The starting design was a 65-residue minibinder set against a glyoxalase/fosfomycin resistance/dioxygenase domain-containing protein from Bacillales.

The target's sequence: MKNVSPFIYVKDVDKSLCYYKDVFNAQTEILMGKDGRTYHAQLIIGDETFVHFSDTFHKHPVSKNPHLIIECDSLEELERVYKRLIDDGGHAKVKLNKTFFNAYHAEVKDRLNGIIWVFNYFLDEHI

The starting binder's sequence: GFDARAFMAEVKRRLPDFTDGEAIAAEQYVRRLLRRIRDPDDRDILRRVIAYIQAFRRARRRRRQ

Predicted starting complex, target first:
């Protein structure tokens, strides 16, 4: 196997792309659209697929409480994304904090789709 | 230096209050330590920490069912 990507059913793919592109500073790629509406697309961070969003086509429920574990590249990145999700009305299930095991950790349920983002930044420092 | 037994004791103390996300992060931290720590006794303790976290999560899941 080479890789895996999350696939999430959402109520509004266009709204999701607009929001998460800005939150994660991501690129977007539309994979299926018709009549000015996007039905399936992906977010790309760096050169890798981050997540797929799909319309329900009135055949599938929206994805319920998906959990995504994100390993951040820096504390600054984690703090910026965390703050944005909170400021936009997200709920901190676990507030951003430094754990006793030398990592920054947060768990946020976003307002738009109820995705639960689990953030970690592991410190390089050895004890 | 790193005190593996003190770390194990702290994990045992804190784990009941952890979310699944926090428990997973703690396990990931221990796996990162195992990449660097060479002392066989410390490594044994760290493997036991991983097993303890996994067993605790399984028991919690069973209670929810």
């Amino acid at each position: 196997m080479k890789n895996v990507s999350p696939f999430i059913y959402v109520k509004d793919v266009d709204k999701s792309l607009c929001y998460y592109k800005d939150v994660f500073n991501a690129q977007t790629e539309i994979l299926m659209g018709k009549d000015g509406r996007t039905y399936h697309a992906q977010l790309i961070i760096g050169d890798e697929t981050f997540v797929h969003f799909s319309d329900t086509f009135h055949k599938h429920p929206v994805s319920k409480n998906p959990h995504l574990i994100i390993e951040c590249d820096s504390l600054e990145e984690l703090e910026r994304v965390y703050k944005r999700l909170i400021d936009d009305g997200g709920h901190a299930k676990v507030k951003l904090n430094k754990t006793f095991f030398n990592a920054y950790h947060a768990e946020v349920k976003d307002r738009l789709n109820g995705i639960i983002w689990v953030f970690n930044y592991f410190l390089d420092e050895h004890i | 230096g790193f005190d593996a037994r003190a770390f194990m004791a702290e994990v045992k103390r804190r784990l009941p209050d952890f979310t699944d996300g926090e428990a997973i992060a703690a396990e990931q931290y221990v796996r990162r330590l195992l990449r660097r720590i060479r002392d066989p006794d410390d490594r044994d303790i760290l493997r036991r920490v991983i097993a303890y976290i996994q067993a605790f999560r399984r028991a919690r899941r069973r209670r929810r069912q």

The binder closed around two phenylalanines in a target loop, F100 and F101. From its first helix, F7, E10, V11 and R14 met F100, while F7 and the loop residue F18 reached both rings. Its second helix laid A25, A26 and Y29 against F101, and Q28, Y29 and R32 against the target's strand residue F122. Polar links completed the fit: binder T19 and the backbone of E22 hydrogen-bonded to target E107, and binder R32 formed a salt bridge with target E71.

All structures here were predicted, and each outcome reflects a computed interface score, untested by experiment. Every trial began from the best design so far, called the parent.

Trial 1 combined V11S and A26L, and the result was superior by the score. Alanine at 26 had reached only target F101, whereas leucine touched both F100 and F101. Serine at 11 kept just a trace of valine's contact with F100. The longer hydrophobic side chain at 26 probably filled space beside the rings, though the edits were not tested separately. Both were carried forward.

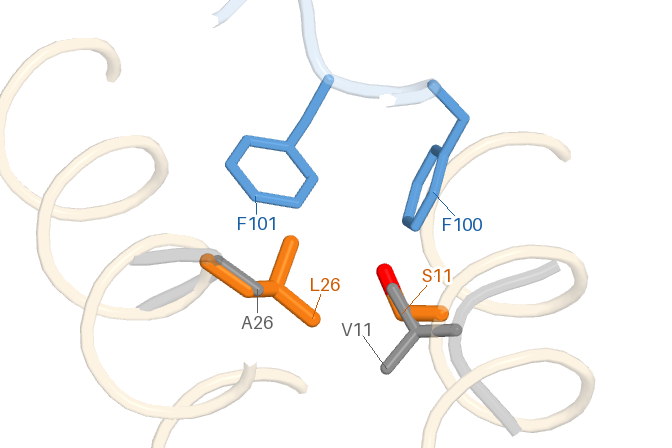
A26L and V11S beside target F100 and F101, with old side chains gray, new ones orange and target residues blue. Here and below, any dashes link polar atoms that lie close in one sampled model; the text follows the consensus of the predictions, so the two can differ.

In trial 2, F2P and R32Q left the score about level, and the parent stayed. Binder position 2 had no steady target contact either way. Glutamine at 32 gave up salt bridges to target E71 and D124 and contact with F122, resting against E125 instead. New hydrogen bonds, from binder Q28 to target E71 and from binder Y29 to the backbone of target H126, may have compensated.

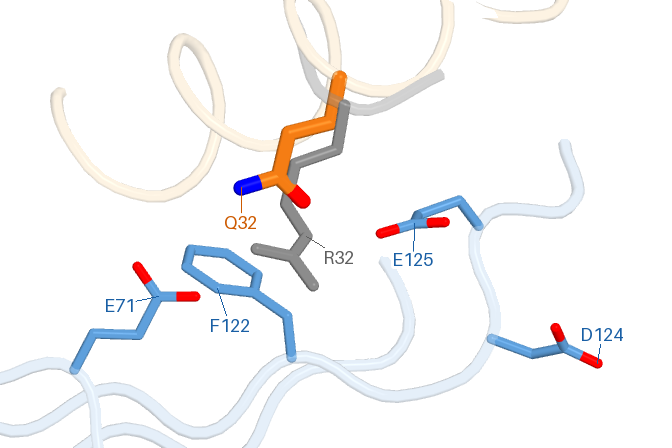
R32Q with target E71, F122, D124 and E125.

Trial 3, with T19V, E22K and Q28R, was inferior by the score. Valine lacks threonine's hydroxyl, so the binder loop lost its hydrogen bond to target E107. Lysine at 22 left target V94, lost the backbone bond to E107 and bonded to N97. Arginine at 28 gained a salt bridge to target E71, apparently too little to offset the losses.

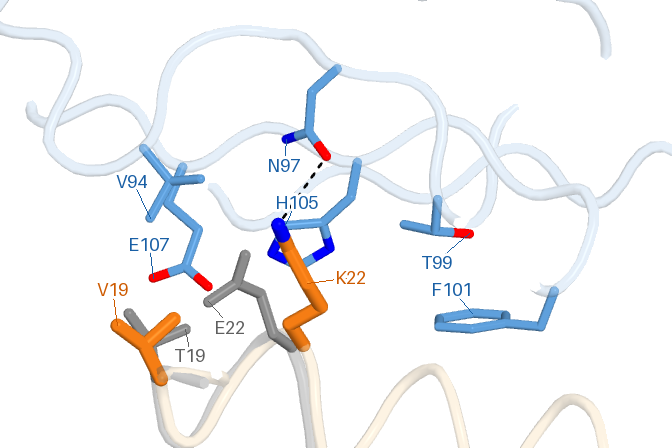
E22K and T19V near target V94, N97, H105 and E107.

G21D and R32W, in trial 4, made no real difference to the score and were not kept. Aspartate at 21 added a hydrogen bond to target H67 but brought a negative charge close to target E107, and binder E22 lost its backbone bond there. Tryptophan at 32 surrendered both salt bridges and only grazed target D124. Gains and losses may have cancelled.

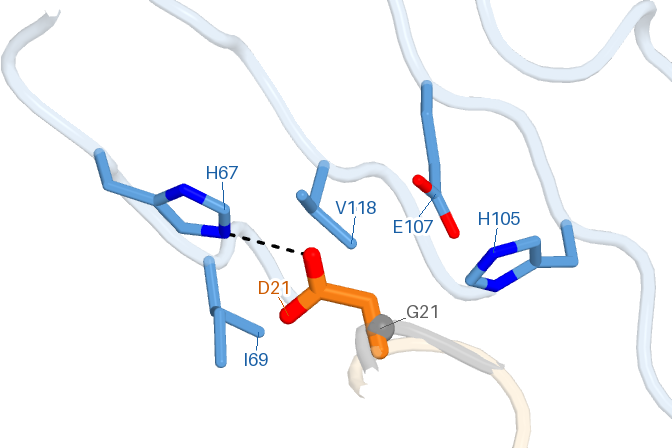
G21D among target H67, E107 and V118.

Trial 5 paired L26V with Y29V and came out far inferior by the score. Position 26 lost target F100, and position 29 lost target N102, though both still met F101. Valine is short and favors helices less than leucine does, so two of them probably thinned the central packing and may have unsettled the second helix.

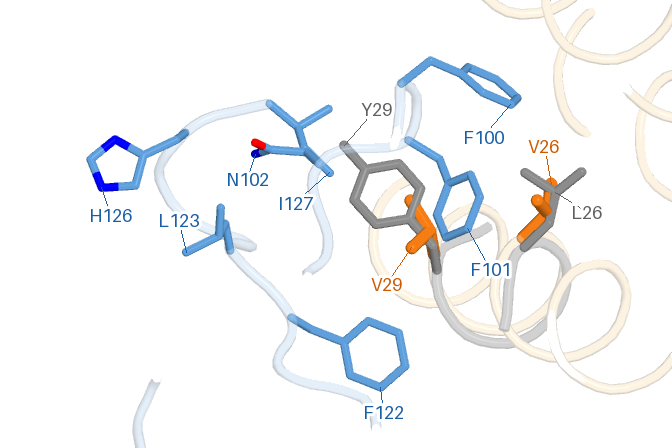
Y29V and L26V facing target F100, F101, N102 and F122.

For trial 6, E10Y and E22H gave a design inferior to the parent by the score. Tyrosine at 10 lay against target F100, as glutamate had, and found no new partner. Histidine at 22 kept target H105 and the backbone bond to E107 but traded V94 for T99 and F101. Lysine had shifted similarly, hinting that this arrangement suited the site less well.

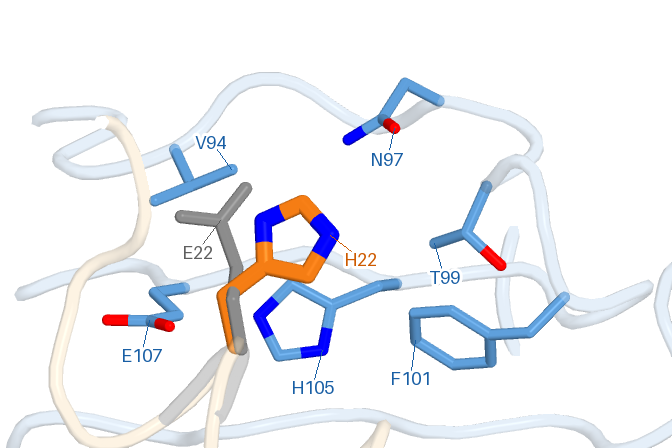
E22H with target V94, T99, F101, H105 and E107.

Trial 7 brought F18I, R32F and L33Y, and it too proved inferior by the score. Isoleucine at 18 lost hold of both target rings, F100 and F101. Phenylalanine at 32 exchanged its salt bridges for contact with target H126 and I127, while tyrosine at 33 hydrogen-bonded to target D124. Since R32 had been replaced twice without net cost, the missing ring at 18 is a plausible cause, although binder E22 also lost contacts.

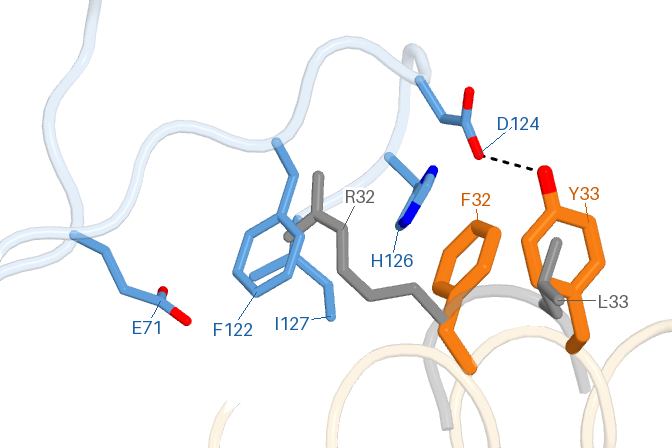
R32F and L33Y near target E71, D124, H126 and I127.

With E22D, L26H and R36F, trial 8 was far inferior by the score. The prediction could not place the binder reliably, so no new contacts explain the result. In the parent, these positions had met target V94 and H105, the two loop rings, and D124, respectively. A polar histidine may have been a poor substitute for leucine beside the rings.

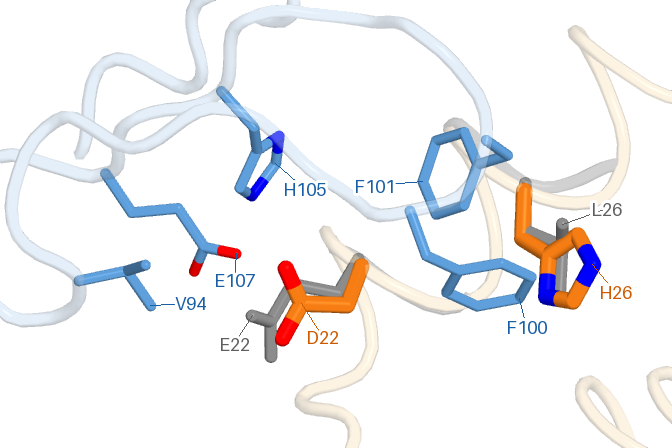
E22D and L26H with target V94, F100, F101, H105 and E107.

Trial 9 made L26A and L33I, and the score rated it inferior. Returning to alanine at 26 removed that position's contact with target F100, while binder I33 and I37 picked up target I127. Because S11 was still present, this supports the idea that leucine drove the gain in trial 1, though the edit at 33 prevents a clean test.

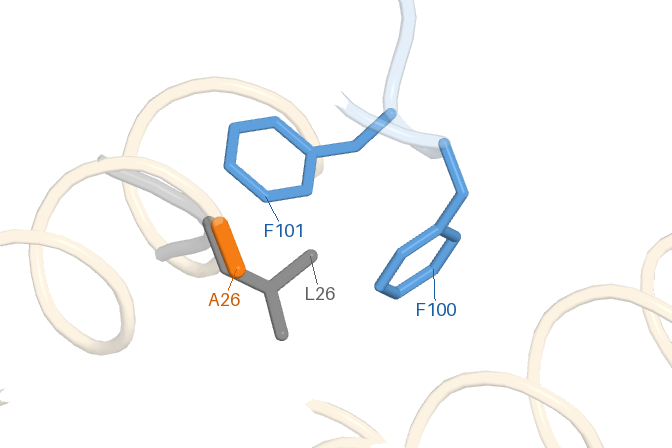
L26A beside target F100 and F101.

A25S and L26F made trial 10 far inferior by the score. Serine at 25 swapped contact with target F101 for hydrogen bonds to H105 and N120. Phenylalanine at 26 still reached both target rings, but binder F7 lost them both, and binder Q28 came away from target F122. The bulkier residue at 26 may have crowded out its neighbors.

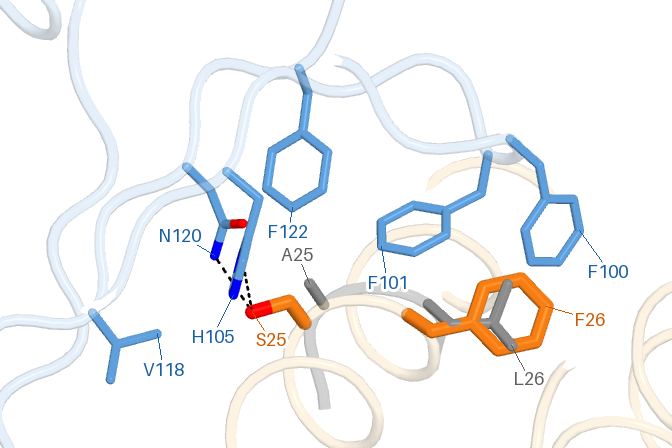
A25S and L26F among target F100, F101, H105 and N120.

Trial 11 joined F2R, E22Q and L26Y, with an inferior result by the score. Position 2 stayed clear of the target, and glutamine at 22 preserved glutamate's contacts without its negative charge near target E107. Tyrosine at 26 met both target rings, yet binder F7 again lost F100. As with phenylalanine, an aromatic side chain here seemed to compete with existing packing.

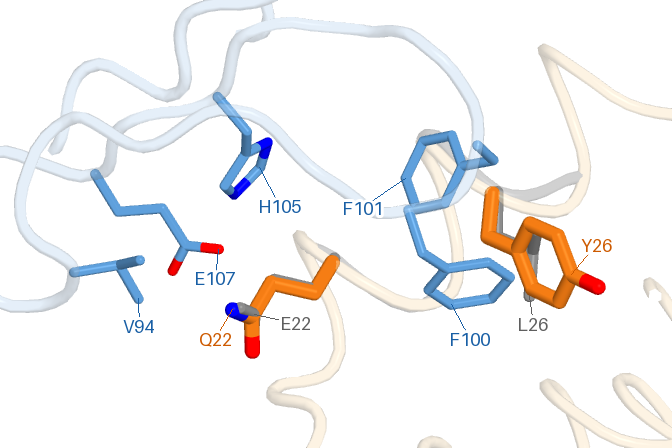
E22Q and L26Y near target V94, F100, F101 and E107.

In trial 12, A25G, Y29F and R36M were together inferior by the score. Glycine at 25 only brushed target F101, and its flexibility tends to weaken helices. Phenylalanine at 29 kept tyrosine's partners and added target I127, while methionine at 36 lost the salt bridge to target D124. Removing the small methyl group at 25 may have mattered, but it was not isolated.

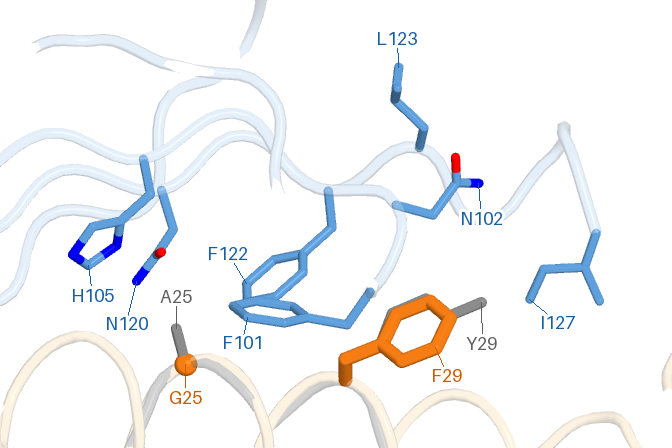
Y29F and A25G with target F101, N102, F122 and I127.

Trial 13, A25L with R36A, roughly tied with the parent by the score and was set aside. Leucine at 25 extended beyond target F101 to H105, N120 and F122. Meanwhile, the salt bridge from position 36 and the backbone bond from binder E22 disappeared. Position 25 evidently had room for a larger side chain, with no net benefit in this pairing.

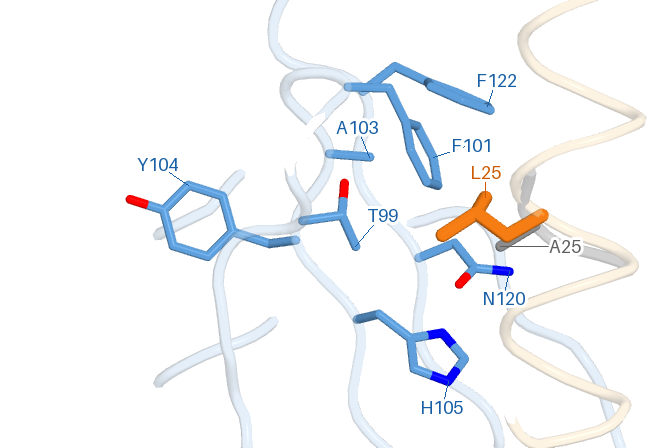
A25L among target F101, H105, N120 and F122.

Trial 14 brought R14Q, R36V and R61A, and it proved superior by the score. Glutamine at 14 stayed against target F100, and valine at 36 replaced the salt bridge to target D124 with a hydrophobic contact to I127. Position 61, in the third helix, had no steady target contact. Nonpolar packing may have suited this edge of the site, though shedding three positive charges could also have contributed. All three edits entered the parent.

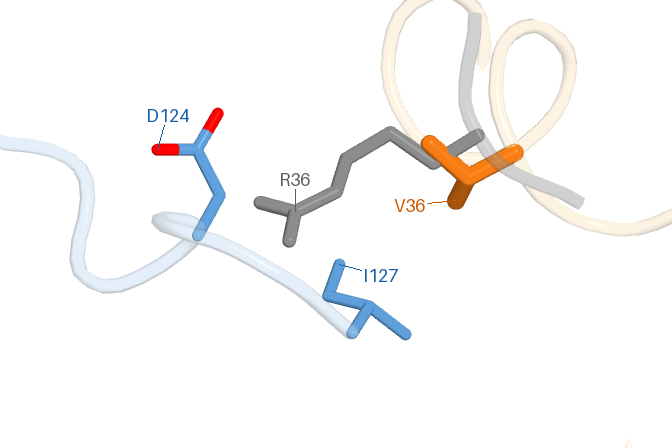
R36V beside target D124 and I127.

G21H and Y29L, in trial 15, were inferior by the score. Histidine at 21 hydrogen-bonded to target H67 and lay against I69, E107 and V118, where glycine had offered little. As with aspartate at 21, however, binder E22 lost its backbone bond. Leucine at 29 held target F101 and F122 but lost I127, suggesting that tyrosine's reach was useful.

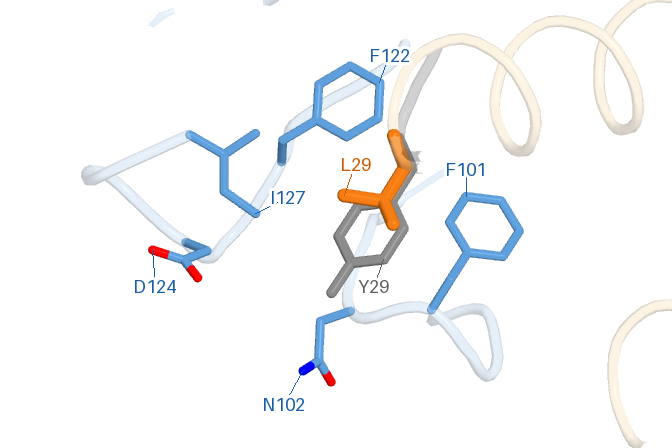
Y29L facing target F101, F122 and I127.

Trial 16 paired R35P with D44A and was superior by the score, so both were kept. Neither position had steady contact with the target before or after, and binder R32 lost its contact with target F122. The contacts do not explain this gain. Proline may have reshaped the second helix, but that is conjecture.

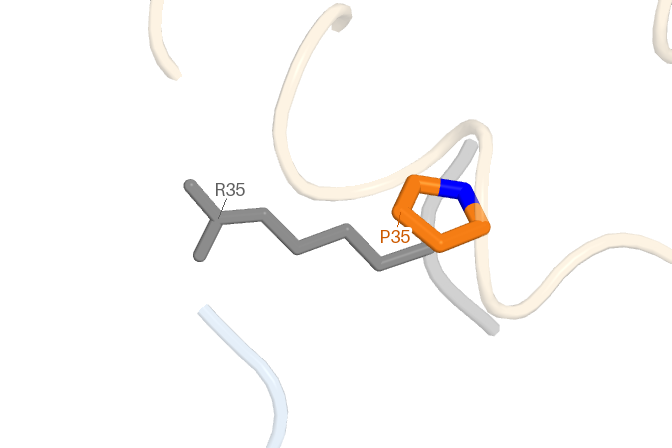
R35P, with no target residue close enough to be drawn.

That design was the best overall, carrying V11S, R14Q, A26L, R35P, R36V, D44A and R61A. It was far superior to the start by the score, and its interface was confidently predicted.

The final sequence: GFDARAFMAESKRQLPDFTDGEAIALEQYVRRLLPVIRDPDDRAILRRVIAYIQAFRRARARRRQ

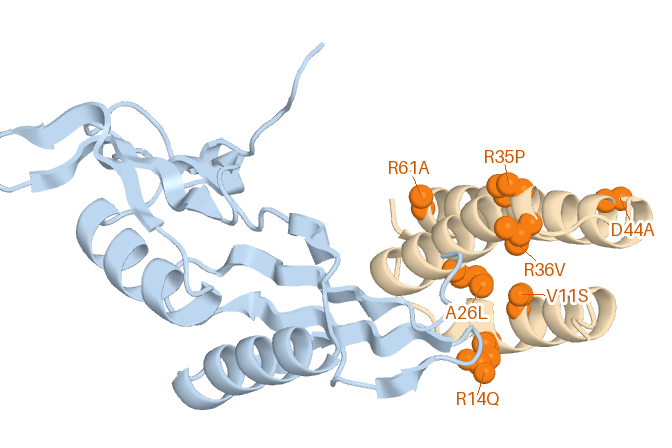
The whole final complex, with the target pale blue, the binder pale orange and side chains that differ from the start as orange spheres.

For this target, the predictions favor a close hydrophobic fit around F100 and F101. On the binder, that means phenylalanines at 7 and 18, alanine or perhaps leucine at 25, and leucine at 26. Tyrosine suits position 29, where it finally spanned target F101, F122 and I127 and hydrogen-bonded to D124. Binder T19 and E22 are favored beside target E107, V94 and H105. At the edge, nonpolar L33 and V36 ended against target I127 and H126, while the salt bridge from binder R32 to target E71 appeared replaceable.

Since edits always came in groups, these preferences remain inferences. The predictions argue against smaller or aromatic residues at binder position 26, shorter nonaromatic ones at 18 or 29, glycine or serine at 25, and replacing T19 or E22. They favor preserving the packing around the target's two loop rings over adding hydrogen bonds at its expense.